# Tuning a minibinder against a Brevundimonas BLUF protein

The target is a BLUF domain-containing protein from Brevundimonas, and the sequence here may be just one domain of it. The site is a mostly helical stretch near the C-terminal end, with a mix of hydrophobic and charged side chains.

Target sequence: MARSLERLAYRSRATVSVDSLLLIADVLAVSQRNNRRDGVSGALTYSDGVFFQVVEGYPEDLDRLLRRLSEDPRHSAITIVHRAPVAGRLFGEWSMTAPRIAPDLAPAMKKAVEESDIAPSLAIETLRRLATASPQAD

Starting binder, 74 residues: RKPTREEYLEEFKSWLPEEMSELEAKAFIRVAPLFVEAGLMSREGFEVFLDLMEDEYGVDSDYIDEYREKYLNN

The predicted pose of the binder on its target:
Amino acid sequence: MARSLERLAYRSRATVSVDSLLLIADVLAVSQRNNRRDGVSGALTYSDGVFFQVVEGYPEDLDRLLRRLSEDPRHSAITIVHRAPVAGRLFGEWSMTAPRIAPDLAPAMKKAVEESDIAPSLAIETLRRLATASPQAD
Amino acid sequence: RKPTREEYLEEFKSWLPEEMSELEAKAFIRVAPLFVEAGLMSREGFEVFLDLMEDEYGVDSDYIDEYREKYLNN
Repeated sequence: MARSLERLAYRSRATVSVDSLLLIADVLAVSQRNNRRDGVSGALTYSDGVFFQVVEGYPEDLDRLLRRLSEDPRHSAITIVHRAPVAGRLFGEWSMTAPRIAPDLAPAMKKAVEESDIAPSLAIETLRRLATASPQAD
Repeated sequence: RKPTREEYLEEFKSWLPEEMSELEAKAFIRVAPLFVEAGLMSREGFEVFLDLMEDEYGVDSDYIDEYREKYLNN
């Protein structure tokens, strides 16, 4: 049976009190390595102790990703806000990207993440726009 | 060149759920002004977005008109 590409969006809470740049860099580096191995693509953002992540891949690879996340001591309170089959990737250029967010765009992204339980599509689209507006693939 | 109304509608429908509760639609409406202020959505796009929320997702017209008054008539 043909496997169906899925998109998964989730929030989690950072458990450590470290410089946000160091925390983001560490999470990003690990995610990029694992995602490259597993054919997963995605993007993440971090604000006020909360990670929001959107990833795309095949079901068993995403299941393995969630298992790793549940065992990672830097994350807690994992909340899946969306998981569905999709026809194509939104973040296919990156194994994982963490777009820089200009200060005047930060309120919109933060609010979209806060509303992601009710409106995950808006949070996903907001992150997509920020990822494409800040190209970091070289 | 500016997108047409139909182009805005096509874009919005490409990522919006086909069905939303009024509560979900109101969450989108609460966030949308921040996207306009940040340059992620044009004022023309926001007007079309509010029409879509009213016409296809059934959000109460008085609620929509409150946002039109606050953000499109200033």

Every structure and outcome here is computed, and none comes from a binding experiment. Each round tests a change to the baseline, meaning the best design so far.

## Round 1: Ala38→Leu

With Ala38→Leu in helix 2, the binder is expected to bind less tightly. Neither version can be placed reliably on the target, so there are no contacts to explain the drop. Ala38 stays.

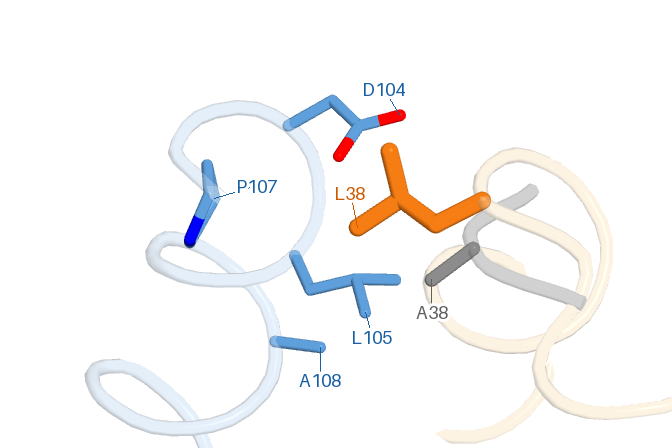
Ala38→Leu, with the old side chain gray, the new one orange, and target Asp104, Leu105, Pro107 and Ala108 blue. Only one of the repeated predictions is pictured each time, with dashes for its possible hydrogen bonds; the description keeps to bonds found in a majority of the models.

## Round 2: Arg30→Asp

With Arg30→Asp in helix 2, the predicted grip on the target is about the same. Unlike the baseline, this variant has a defined placement, with Asp30 against target Lys111 but also near the negative charge of target Glu115. Attraction and repulsion may offset each other. Arg30 stays.

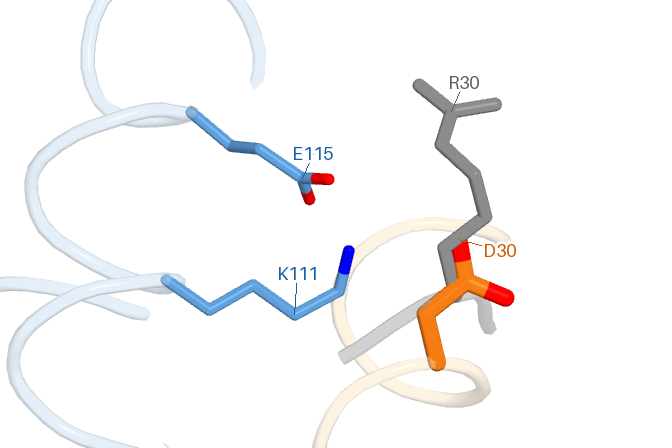
Arg30→Asp beside target Lys111 and Glu115.

## Round 3: Leu40→Phe

If you make Leu40→Phe in the loop after helix 2, predicted binding goes up. The leucine version has no reliable placement, whereas Phe40 rests against target Leu105 and Arg129. A broad ring suits both a leucine and the hydrocarbon stem of an arginine, so it plausibly anchors the loop. This becomes the baseline.

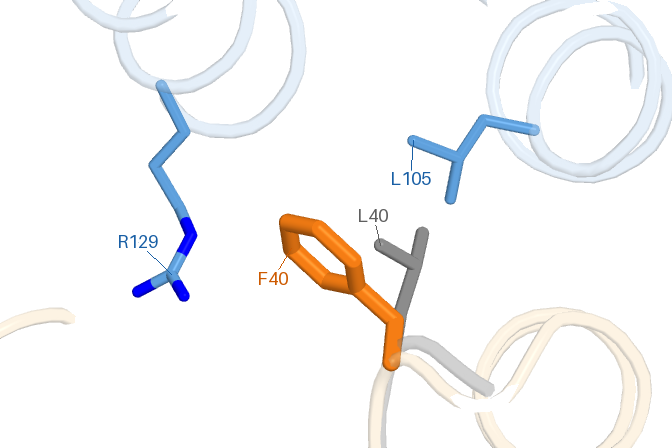
Leu40→Phe with target Leu105 and Arg129, the old binder overlaid on the new pose.

## Round 4: Trp15→Phe

With Trp15→Phe in helix 1, the binder is expected to bind about as tightly. Trp15 lies against target Glu125. Phe15 keeps that contact and adds target Arg129, while binder Pro17 and Phe28 reach target Ser121. The extra contacts bring no clear benefit, and Trp15 stays.

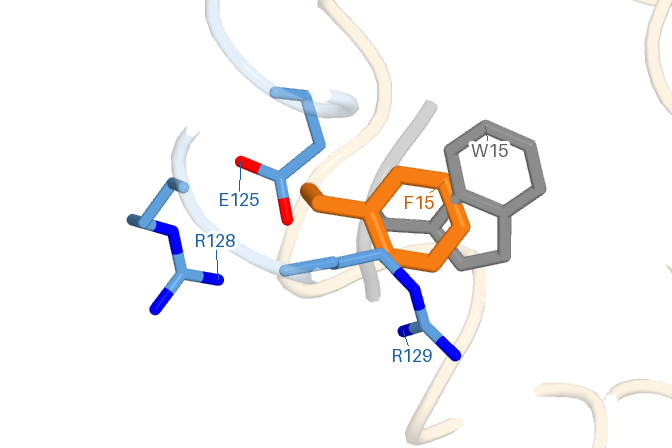
Trp15→Phe near target Glu125, Arg128 and Arg129.

## Round 5: Ala38→Phe

With Ala38→Phe in helix 2, the modelled grip is far worse. Ala38 sits against target Asp104 and Leu105, while the variant no longer docks convincingly. Since leucine also hurt here, there is probably room for only a small side chain. The substitution is dropped.

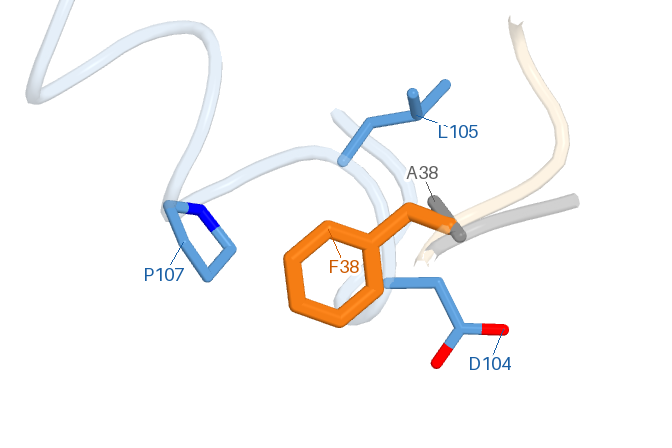
Ala38→Phe overlaid on the earlier design's pose, with target Asp104, Leu105 and Pro107.

## Round 6: Phe35→Leu

If you make Phe35→Leu in helix 2, computed binding goes down. Phe35 spans target Leu105, Ala108 and Thr126, and without it the binder's placement becomes uncertain. Leucine is still hydrophobic, but may be too small to cover this patch. The baseline keeps Phe35.

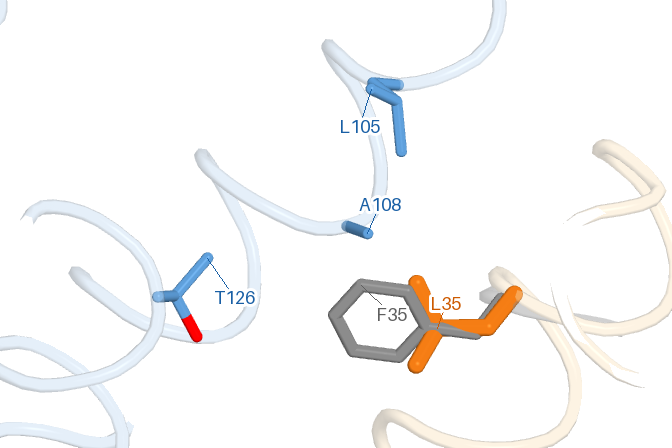
Phe35→Leu among target Leu105, Ala108 and Thr126.

## Round 7: Ala27→Gln

With Ala27→Gln in helix 2, the binder is expected to bind much less tightly. Ala27 touches target Glu115, and the glutamine version has no dependable placement. Where a methyl group already reaches the target, a longer polar side chain likely crowds the interface. Ala27 stays.

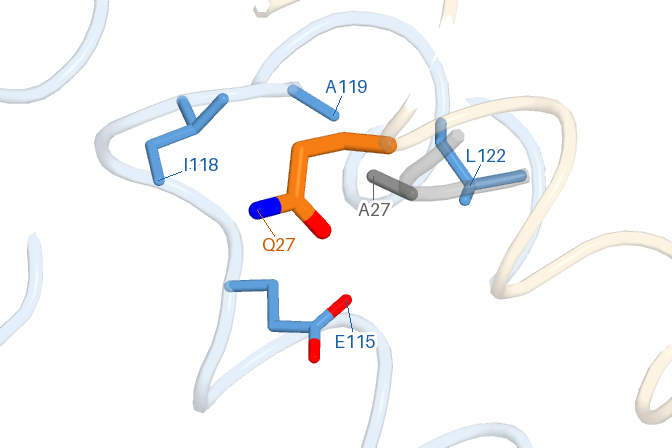
Ala27→Gln with target Glu115, Ile118, Ala119 and Leu122.

## Round 8: Leu23→Phe

With Leu23→Phe early in helix 2, the binder is predicted to grip the target worse. Leu23 makes a hydrophobic contact with target Ile118, while the variant finds no clear fit. A rigid ring may nest less easily than leucine against the branched isoleucine. Leu23 is retained.

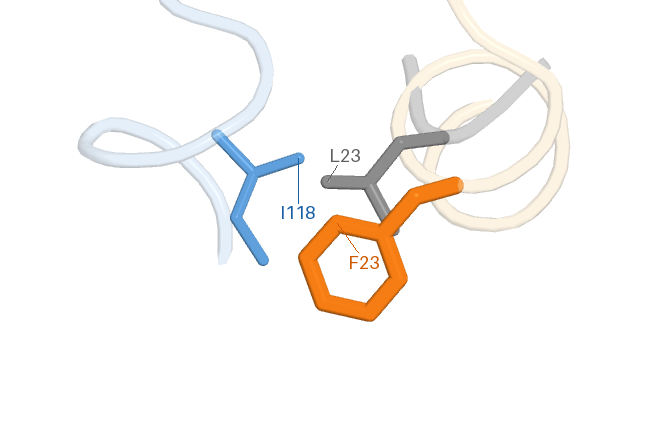
Leu23→Phe next to target Ile118.

## Round 9: Arg30→Trp

If you make Arg30→Trp in helix 2, predicted binding falls. In this baseline, Arg30 forms a salt bridge with target Glu115, despite the nearby positive charge of target Lys111. Tryptophan leaves the docking uncertain, and either the lost charge or the bulky ring could be responsible. The baseline is unchanged.

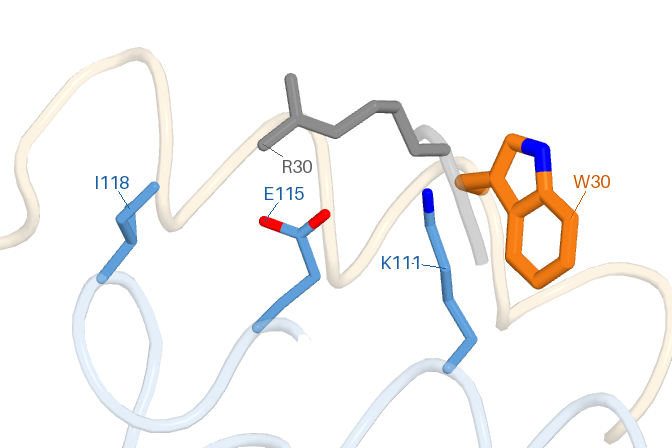
Arg30→Trp near target Lys111, Glu115 and Ile118.

## Round 10: Arg30→Met

With Arg30→Met, the binder is expected to bind less tightly. Methionine is long and flexible like arginine, but cannot form the salt bridge to target Glu115, and the placement is again unclear. That suggests the charge matters in this baseline. Aspartate made little difference in round 2, but the design it was compared with had no settled interface to lose. Arg30 stays.

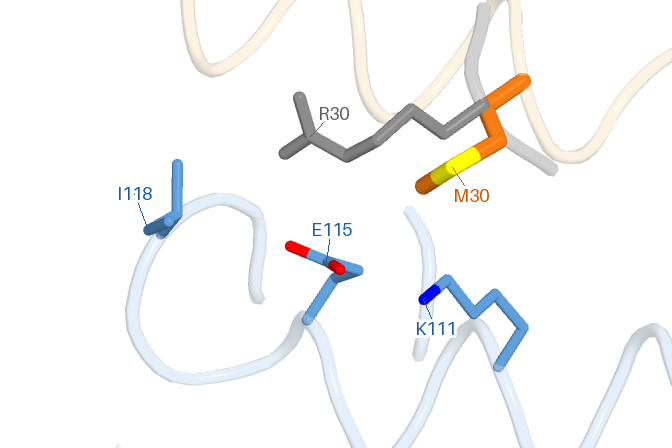
Arg30→Met near target Lys111, Glu115 and Ile118.

## Round 11: Met41→Ile

With Met41→Ile in the loop beside binder Phe40, the modelled grip is far better. Neither side chain touches the target consistently. Elsewhere, binder Ser14 gains a hydrogen bond to target Arg129, but the contacts hardly explain so large a gain. One possibility is that the stiffer, beta-branched isoleucine steadies the loop carrying Phe40. Ile41 joins the baseline.

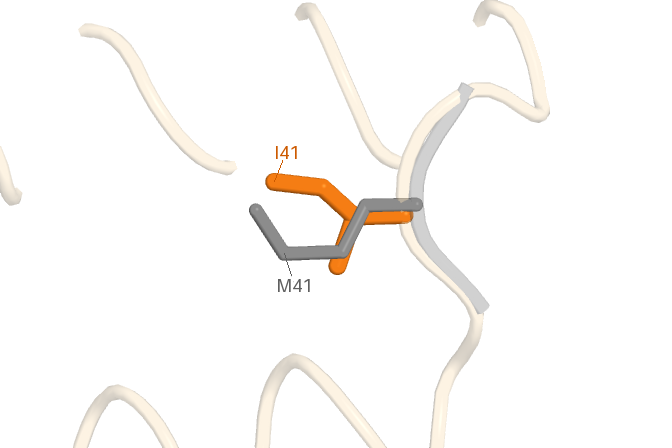
Met41→Ile, with no target residue close enough to be drawn.

## Round 12: Glu11→Asp + Phe28→Asn

If you make Glu11→Asp + Phe28→Asn, in helices 1 and 2 respectively, computed binding goes up. Asp11 keeps the salt bridge that Glu11 makes with target Arg129, though it lies near the like-charged target Glu125. Phe28 presses against target Leu122, whereas Asn28 only grazes that leucine and target Ala119.

Their neighbours shift too. Binder Trp15 leaves target Arg129 and gains target Ser121 and Leu122, binder Ala27 trades target Glu115 for Ile118, and binder Ser14 loses its hydrogen bond. Removing the ring may let Trp15 settle in, but neither substitution is tested alone, so the credit belongs to the pair. Both carry forward.

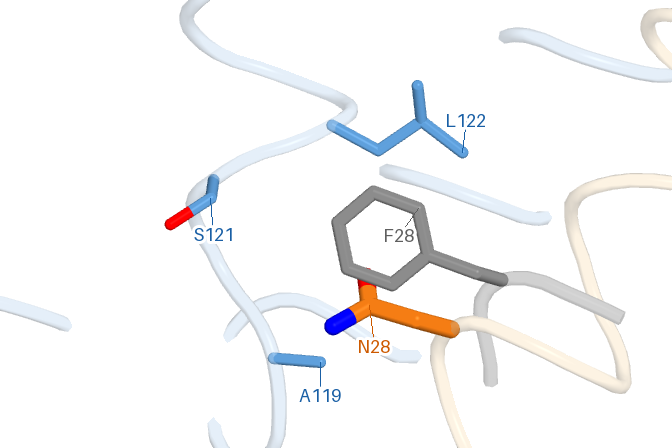
Phe28→Asn with target Ala119, Ser121 and Leu122.

## Round 13: Ala27→Phe + Phe35→Leu

With Ala27→Phe + Phe35→Leu, both in helix 2, the binder is expected to bind far less tightly. In the baseline, Ala27 touches target Ile118, and Phe35 reaches target Leu105, Ala108, Ala112, Leu122 and Thr126. The variant cannot be placed with confidence.

Crowding at one position and underfilling at the other would fit rounds 7 and 6, though this round cannot apportion the loss. Neither substitution is kept.

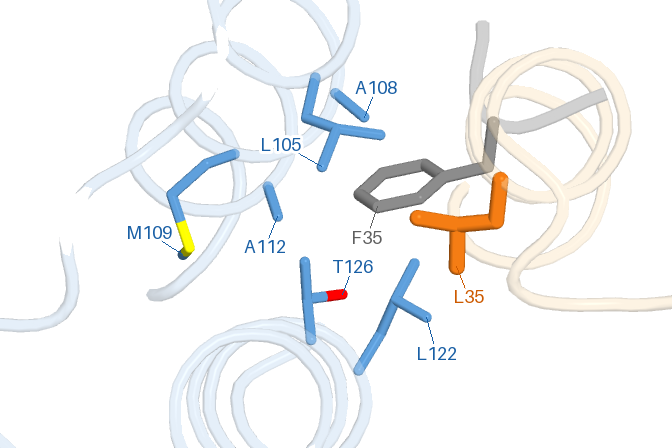
Phe35→Leu among target Leu105, Ala108, Met109, Ala112, Leu122 and Thr126.

## Round 14: Trp15→Phe

With Trp15→Phe in helix 1 of the current baseline, the predicted grip is about the same. Both rings lie against target Ser121, Leu122 and Glu125. Phe15 adds a backbone hydrogen bond to that serine, and binder Asp11 no longer sits near target Glu125. As in round 4, either aromatic seems adequate, and Trp15 stays.

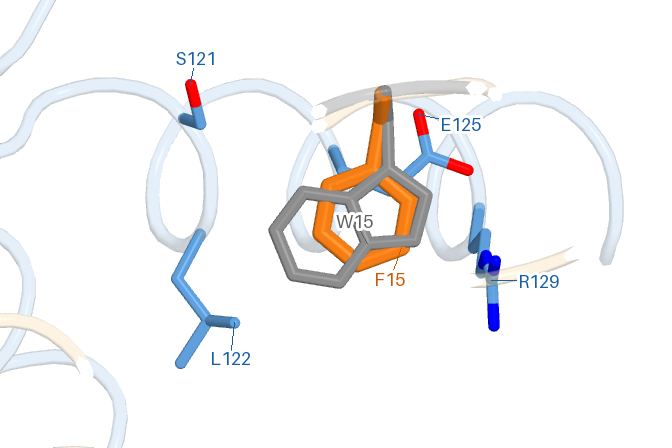
Trp15→Phe with target Ser121, Leu122, Glu125 and Arg129.

## Round 15: Phe35→Trp

If you make Phe35→Trp in helix 2, predicted binding rises. On the target, Trp35 keeps phenylalanine's contacts with Leu122 and Thr126, gives up Leu105, Ala108 and Ala112, and reaches Glu125 and Arg129. It also hydrogen-bonds to target Thr126. Indole offers a broad face plus an NH donor, which probably suits this partly polar patch.

Elsewhere, binder Pro17, Glu24 and Ala27 gain contact with target Ser121, Ile118 and Glu115, respectively. Binder Val31 loses target Glu115, and binder Phe40 loses target Thr126. Trp35 enters the baseline.

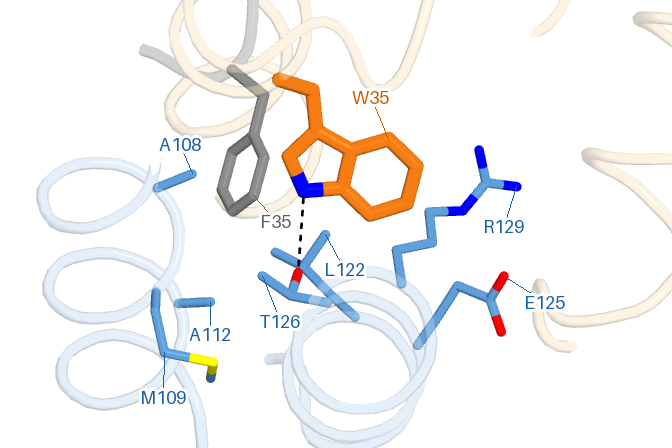
Phe35→Trp among target Ala108, Ala112, Leu122, Glu125, Thr126 and Arg129.

## Round 16: Glu24→Ala

With Glu24→Ala in helix 2, the binder is expected to bind about as tightly. Glu24 touches target Ile118 and Ala119, while alanine keeps only the isoleucine contact. The glutamate makes no salt bridge with the target, which may explain why trimming it matters so little. Glu24 stays.

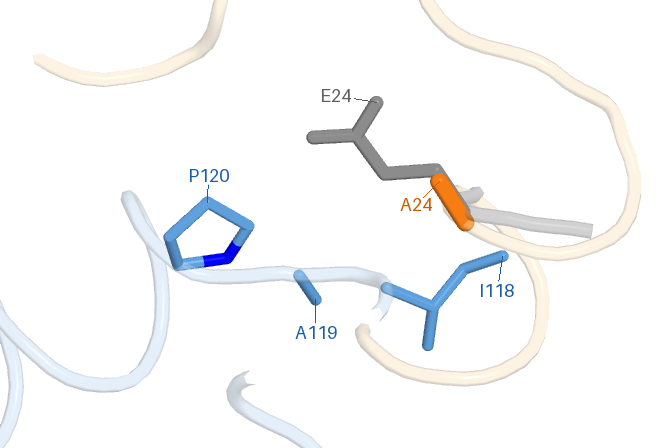
Glu24→Ala beside target Ile118, Ala119 and Pro120.

## The final design

The best design overall comes from round 15 and carries Glu11→Asp + Phe28→Asn + Phe35→Trp + Leu40→Phe + Met41→Ile. It is predicted to bind far better than the starting binder, and its interface is modelled with confidence.

Final sequence: RKPTREEYLEDFKSWLPEEMSELEAKANIRVAPLWVEAGFISREGFEVFLDLMEDEYGVDSDYIDEYREKYLNN

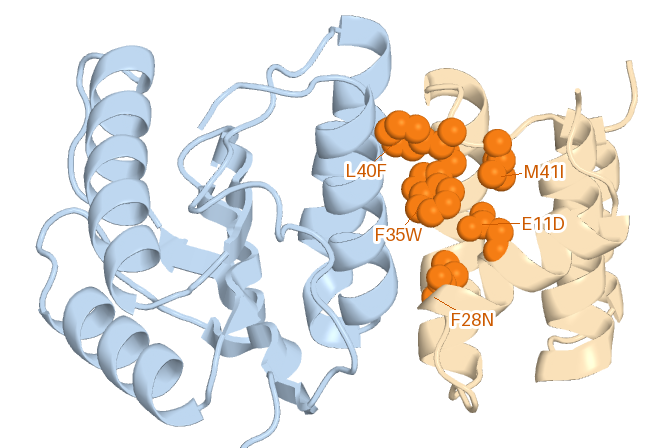
The whole final complex, with the target pale blue, the binder pale orange, and side chains that differ from the start as orange spheres.

## What this target wants from a binder

The predictions favor large aromatics at binder positions 35 and 40. At 35, tryptophan does best, covering target Leu122 and hydrogen-bonding to target Thr126. Phe40 ends up against target Leu105, Arg129 and Leu130, with a backbone hydrogen bond to that arginine. Next door, isoleucine is strongly favored over methionine at 41, even without a steady target contact.

Along helix 2, the models favor alanine at 27 and 38, and leucine at 23 against target Ile118. Binder Val31 and Leu34 add contacts around target Lys111, though neither is varied. Salt bridges link binder Arg30 to target Glu115 and an acidic residue at binder position 11 to target Arg129. Asp11 and Asn28 are supported only as a pair. Binder position 15 accepts tryptophan or phenylalanine, and 24 accepts glutamate or alanine.

The predictions argue against enlarging binder positions 27 or 38, putting phenylalanine at 23, shrinking 35 to leucine, or replacing a salt-bridged Arg30 with a neutral hydrophobic residue. Extra bulk appears to help only where this surface has room for it.